Scientist: The target is a DUF3024 domain-containing protein from an unclassified Shewanella: MAISEFEIKRCEKELDKFIDEHRPPVHVRDQLDISYQIENQSVVLFEIRANFRNPSEKLDIPIAKATYVKTQKVWKIYWQKSDLKWHVYEPVATVKHLEDFLNVVGQNEYDCFFS

The starting design is a 94-residue minibinder: QKKKKKKKSRILKRWLKRLFRSFINYYSSKTFQDFVDELIKKFPDRPEAKELLEEAKSKDYPERVEYFVKFIDVLDEKEKDKVIKKLSEVIKKQ

Modelled complex:
């Protein structure tokens, strides 16, 4: 079941703020930036990286994912390991609010994000 | 104010490290040495920074990255921004 349109707008406001606070300086953004995507019940944060041999070609590299579990009213936090699969973020597996997820990623306490 | 300044400096360090790792993985040793020599010229009054850059130049992967990170750590926010701008320019020019 998808996140409602009203809830999407609230998520976008929080996500836009996070991107603005954590994105690289403007002069490097054509090479390296961050963004998000809201998909069904999930928010995915990703790095946008230019291909050094073909700079017009961009790659989206996942950073973190939060999936809303409606029955429990929590966000489950995931990170992508070297196997390119989503794993539960064991230090903080769930949080109540999207803002808490964004704070966990921004702190990057165990260097699991922003590889 | 201190809290906000600390956060911005940490974010700049994160992106400097990320950009530098990309640079060192794809560019020749000569290109790296030229970049370091250019950086030394931009910090003529910073002997600690110069020493760390000379160490980074003399080492190979992975120690080279460690010394570059130490160099970043002695820089203030304005200096970090100057370095990330220069690194971005070098990457664009090939």
């Amino acid at each position: 079941m998808a996140i409602s349109e009203f809830e999407i707008k609230r998520c976008e406001k929080e996500l836009d703020k996070f991107i603005d606070e954590h994105r690289p300086p403007v002069h490097v953004r054509d090479q390296l930036d961050i963004s998000y995507q809201i998909e069904n019940q999930s928010v995915v944060l990703f790095e946008i990286r230019a291909n050094f041999r073909n700079p017009s070609e961009k790659l989206d590299i996942p950073i973190a994912k939060a999936t809303y579990v409606k029955t429990q009213k929590v966000w489950k936090i995931y990170w992508q390991k070297s196997d390119l699969k989503w794993h539960v973020y064991e230090p903080v597996a769930t949080v109540k609010h999207l803002e808490d997820f964004l704070n966990v990623v921004g702190q990057n306490e165990y260097d699991c994000f922003f590889s | 104010q201190k809290k906000k300044k600390k956060k911005k400096s940490r974010i700049l360090k994160r992106w400097l490290k990320r950009l530098f790792r990309s640079f060192i993985n794809y560019y020749s040793s000569k290109t790296f040495q030229d970049f370091v020599d250019e950086l030394i010229k931009k910090f003529p009054d910073r002997p600690e920074a110069k020493e760390l850059l000379e160490e980074a130049k003399s080492k190979d992967y992975p120690e080279r990255v460690e010394y570059f990170v130490k160099f970043i750590d002695v820089l203030d926010e304005k200096e970090k921004d100057k370095v990330i701008k220069k690194l971005s320019e070098v990457i664009k020019k090939q």

Colleague: The structures and the effects of each mutation are all inferred by computation rather than measured.

Scientist: The first trial is I91G, in binder helix 5, where the isoleucine only grazes target Q31. What is your best estimate: does it strengthen, weaken or preserve binding?

Colleague: Weakens it greatly, by this estimate. The variant cannot be placed on the target with confidence. Such a light contact hardly explains that, so glycine may be destabilizing the helix or the binder's own packing. The starting design remains the incumbent.

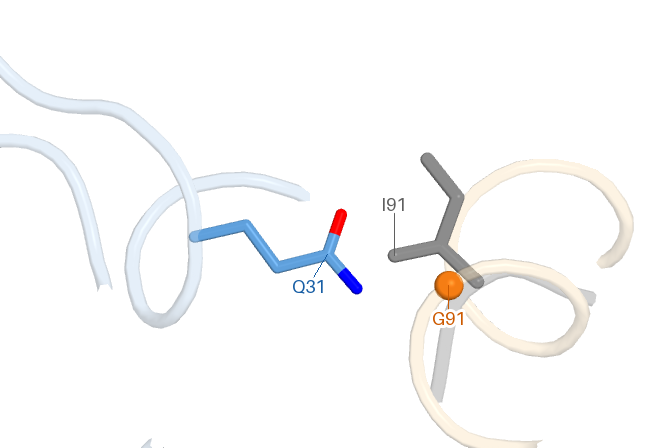
I91G beside target Q31, with the old side chain in gray, the new residue in orange and the target in blue. The close-ups each come from a single predicted structure, whose polar contacts are dashed; the description keeps to bonds found in a majority of the models.

Scientist: In binder helix 1, I11 rests against target H22. Is the I11Y variant predicted to retain less affinity than the incumbent?

Colleague: Yes, far less, and no reliable bound arrangement emerges. The tyrosine ring is probably too bulky for a spot that suits a smaller, branched hydrophobic side chain. I11 stays.

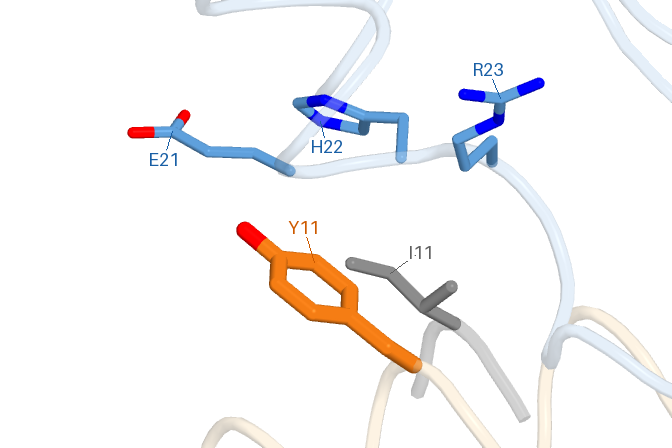
I11Y with target residues E21, H22 and R23.

Scientist: K17, on the same helix, has no consistent contact with the target. Is the K17R variant predicted to be the better binder here?

Colleague: Yes, predicted better. Arginine finds no consistent partner either, so the contacts don't explain the gain. The K17R variant becomes the incumbent.

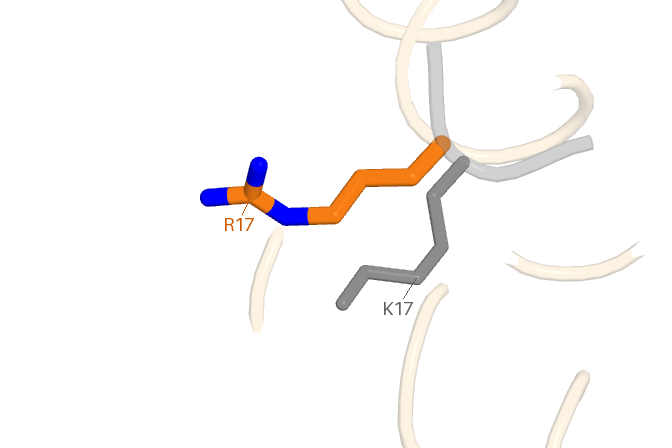
K17R, with no target residue near enough to be drawn.

Scientist: D81, in binder helix 5, brushes target P25 and H27. If we make D81E, do we lose affinity?

Colleague: No, predicted affinity is about the same. Glutamate keeps the charge and makes no lasting contact, which suggests those light touches matter little. The incumbent keeps D81.

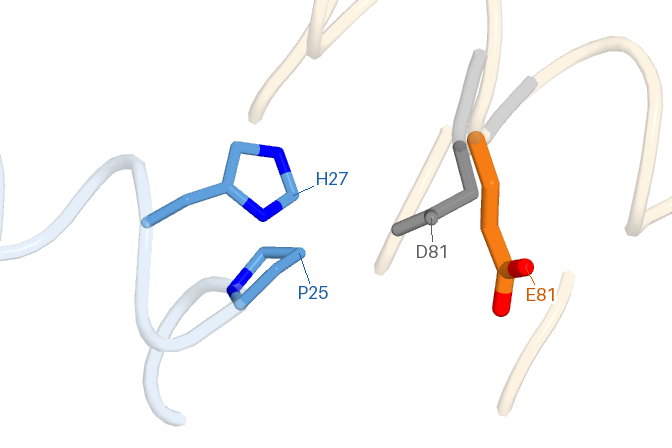
D81E with target residues P25 and H27.

Scientist: R14, in binder helix 1, hydrogen-bonds to the backbone of target G106 and lies against F114. Should I expect R14E to leave binding intact, or change it?

Colleague: Expect a large change for the worse. The prediction yields no trustworthy complex. Glutamate cannot donate arginine's hydrogen bond, and its negative charge may be unwelcome near target D111. R14 stays.

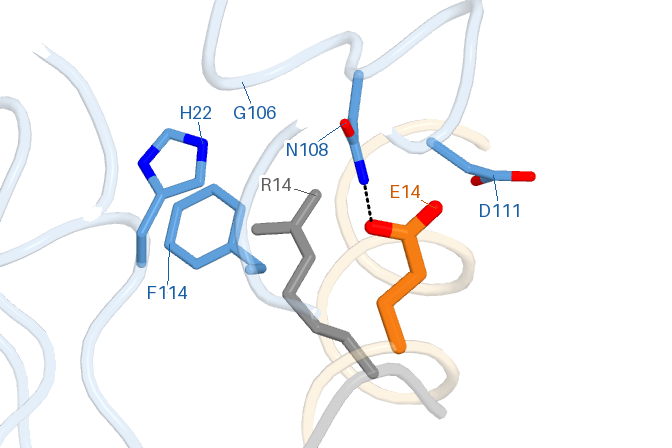
R14E with target residues H22, G106, N108, D111 and F114.

Scientist: Further along that helix, R21 has no regular partner on the target. Could you estimate whether R21E strengthens, weakens or preserves binding?

Colleague: Weakens, by this estimate. Glutamate has no regular partner either, although binder Y26 gains a hydrogen bond from its backbone to target R53. Nearby target S115 ends the modelled chain, so its terminal carboxylate might repel an acid. The mutation is dropped.

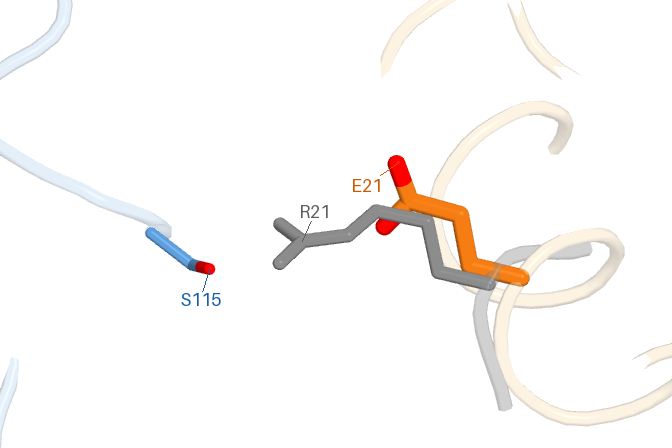
R21E with target residue S115.

Scientist: Y27, in a binder loop, leans on target F52. Does the Y27F variant retain less affinity than the incumbent?

Colleague: No, it is predicted to hold much more. Phenylalanine still meets F52, while contacts shift along helix 1. Binder L19 gains target V28, binder R21 reaches target S115, and binder S22 moves from target F52 to R49. Binder W15 and R18 lose their packing against target E47 and R49, respectively. Removing the hydroxyl may let the ring sit more comfortably in nonpolar surroundings and the helix settle differently. Y27F is carried forward with K17R.

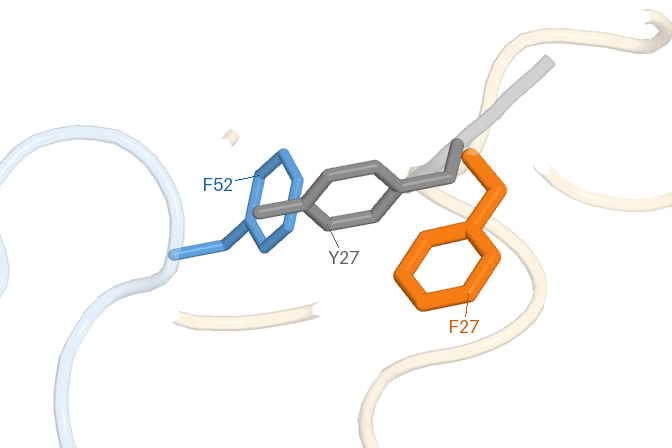
Y27F with target residue F52.

Scientist: I72, in binder helix 4, makes no sustained contact with the target. Is the I72L variant predicted to be the better binder?

Colleague: No, predicted worse. Leucine makes no such contact either, and binder R21 loses its packing against target S115. The effect is probably indirect, with the different branching altering how the binder's helices fit together. I72 stays.

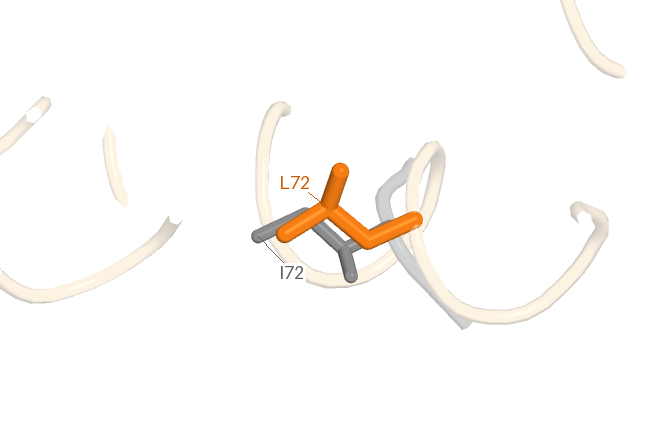
I72L, with no target residue close enough to show.

Scientist: L19, in binder helix 1, nestles against target V28 and L32. If we make L19H, do we lose affinity?

Colleague: Yes, predicted affinity falls sharply, and the binder's placement becomes uncertain. Those two target residues offer a hydrophobic surface, where burying a polar imidazole ring is likely to be costly. The incumbent keeps leucine.

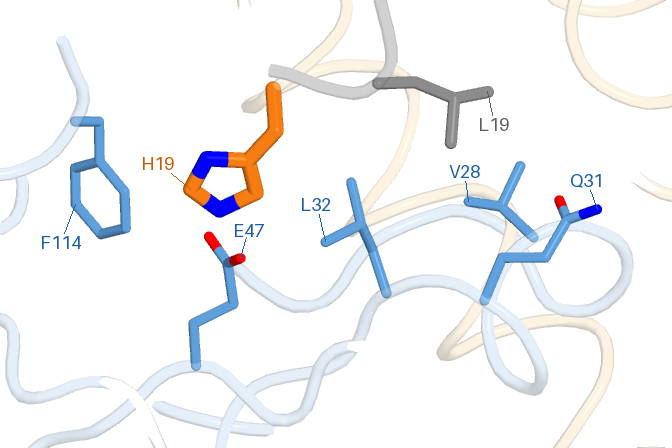
L19H laid onto the earlier design's pose, with target residues V28, Q31, L32, E47 and F114.

Scientist: Binder R14 still bonds to the backbone of target G106 and rests on F114. Should I expect R14D to leave binding intact, or change it?

Colleague: Change it, much for the worse, in the prediction. Aspartate keeps no stable contact. Binder W15 also picks up target P25 while losing its hydrogen bond to the H22 backbone and its packing against R23 and L32. Both acids fare badly at position 14, suggesting a need for arginine's reach, charge or hydrogen-bond donors. R14 stays.

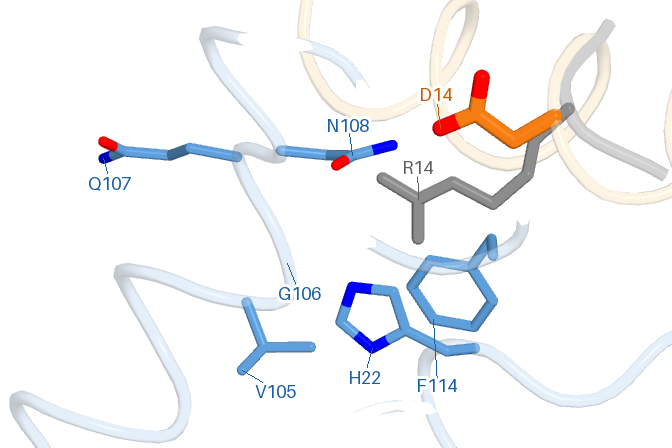
R14D with target residues H22, V105, G106, Q107, N108 and F114.

Scientist: W15, in binder helix 1, hydrogen-bonds to the backbone of target H22 and touches R23, P24, L32, I34 and F114. By your best estimate, does W15I strengthen, weaken or preserve binding?

Colleague: Strengthens, by this estimate. Isoleucine touches only target P24, but its neighbours rearrange. Binder R14 switches its hydrogen bond from the backbone of target G106 to that of H22, binder R17 bonds to the backbone of target F114, and binder R18 meets target S115. Binder I84 and K85 let go of target V28 and H27, respectively. Removing the large ring plausibly lets the arginines approach more favorably. W15I joins the incumbent.

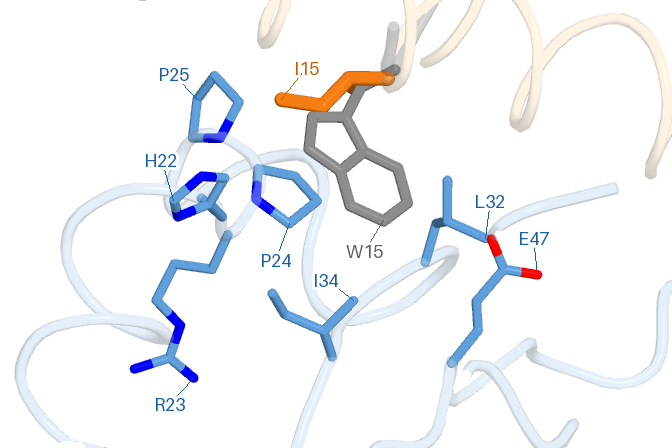
W15I with target residues H22, R23, P24, P25, L32, I34 and E47.

Scientist: S22, also in binder helix 1, sits against target R49. Does the S22Q variant retain less affinity than the incumbent?

Colleague: Yes, it is predicted to retain less. Glutamine lies against target F52 instead. Binder R18 trades packing against target F114 and S115 for L32 and R49, and it gains a hydrogen bond to the F114 backbone as binder R17 loses one. The longer side chain seems to disturb the arginines' arrangement, and S22 stays.

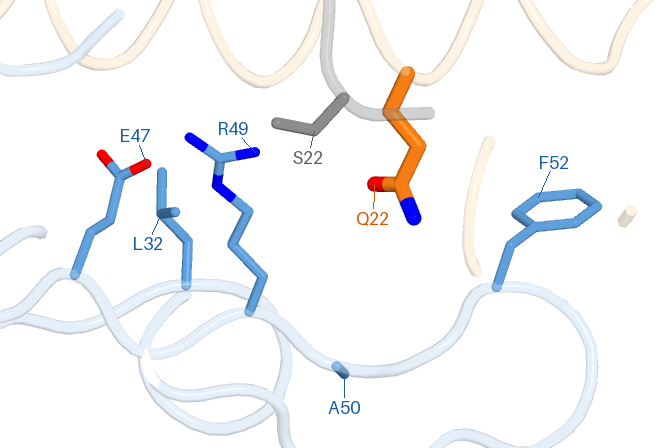
S22Q with target residues L32, E47, R49, A50 and F52.

Scientist: Binder R21 now hydrogen-bonds to the backbone of target S115. Is the R21L variant predicted to be the better binder here?

Colleague: No, predicted comparable. Leucine only skims S115, so that hydrogen bond appears dispensable. This suggests that the earlier cost of glutamate comes from adding a negative charge more than from removing arginine. The incumbent is unchanged.

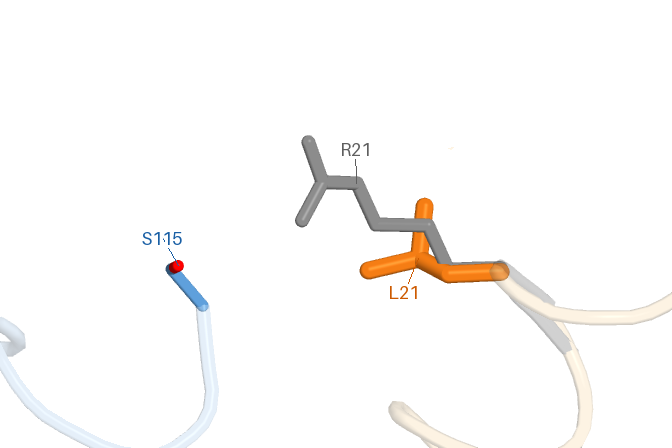
R21L with target residue S115.

Scientist: If we make R21K, replacing that same arginine bonded to target S115, do we lose affinity?

Colleague: No, affinity is roughly kept in the prediction. Lysine maintains the bond to the S115 backbone, as might be expected of another long, positive donor. With no clear gain, R21 stays.

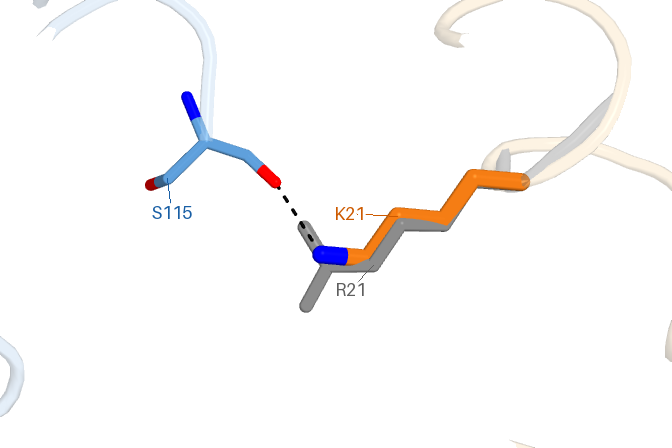
R21K with target residue S115.

Scientist: Binder I15, in helix 1, rests on target P24. Should I expect I15L to leave binding intact, or change it?

Colleague: Expect it to change, and greatly for the worse. Leucine still touches P24, but binder R17 loses its bond to the backbone of target F114. Binder K92 leaves target H27 and Q31 for a salt bridge with D30. Leucine and isoleucine are the same size, so shape probably governs how this helix seats, and being smaller than tryptophan is not enough. I15 stays.

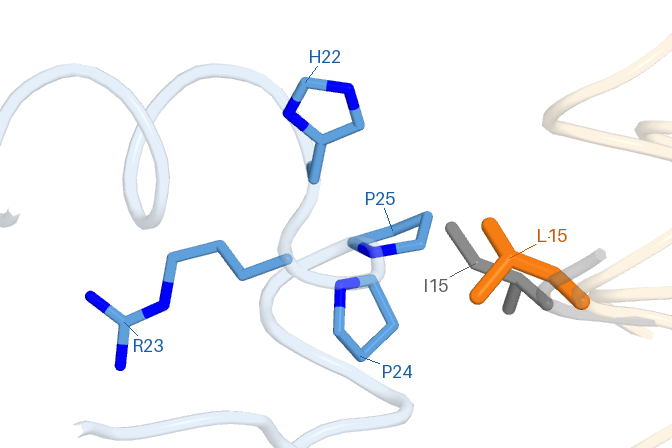
I15L with target residues H22, R23, P24 and P25.

Scientist: K92, in binder helix 5, hydrogen-bonds to the backbone of target H27 and lies along Q31. Would you estimate that K92E strengthens, weakens or preserves binding?

Colleague: Roughly preserves it, by this estimate. Glutamate has only a glancing contact with Q31, so the lysine's interactions probably contribute little. The incumbent keeps K92.

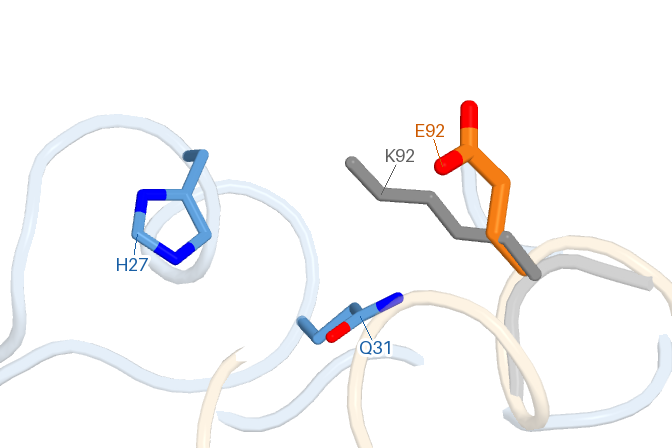
K92E with target residues H27 and Q31.

Scientist: Which design comes out best overall?

Colleague: The one carrying W15I/K17R/Y27F. It is predicted to bind far better than the starting design, and its interface is modelled with confidence. Its sequence is: QKKKKKKKSRILKRILRRLFRSFINYFSSKTFQDFVDELIKKFPDRPEAKELLEEAKSKDYPERVEYFVKFIDVLDEKEKDKVIKKLSEVIKKQ

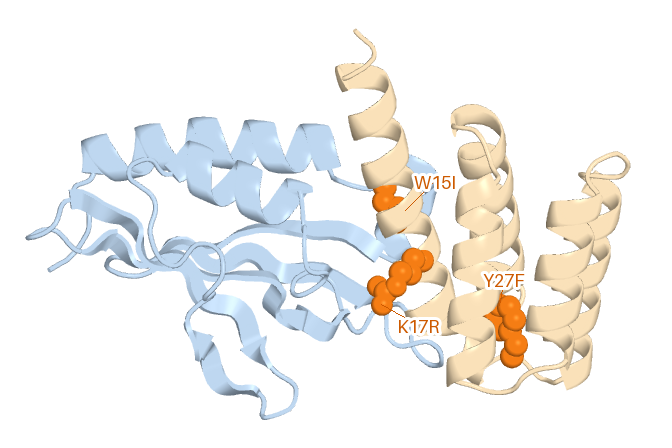
The whole final complex, with the target in pale blue, the binder in pale orange and the side chains changed by W15I/K17R/Y27F as orange spheres.

Scientist: So what does this target want from a binder?

Colleague: The predictions favor an interface carried mainly by binder helix 1, with closely fitting aliphatic side chains: I11 against target H22, I15 against target P24, and L19 against target V28 and L32. Fit seems to matter more than breadth of contact, since isoleucine at 15 outdoes both tryptophan and leucine. Binder F23, Y26 and F27 gather around target F52. Of those three, only position 27 is tested, and it favors phenylalanine over tyrosine.

They also favor arginine at binder positions 14 and 17, which in the final model bond to the target backbone at H22 and F114. Binder R18 and K7 form salt bridges with target E47 and E21, respectively, though neither is tested. Helix 5 adds contacts around target Q31, where binder position 92 tolerates a charge reversal. Binder position 21 accepts arginine, lysine or leucine.

On the binder, the predictions argue against acids at 14 or 21, tyrosine at 11, leucine at 15, histidine at 19 and enlarging S22 to glutamine. They also favor keeping I72 and I91, which may support the binder's own fold despite having little or no contact with the target.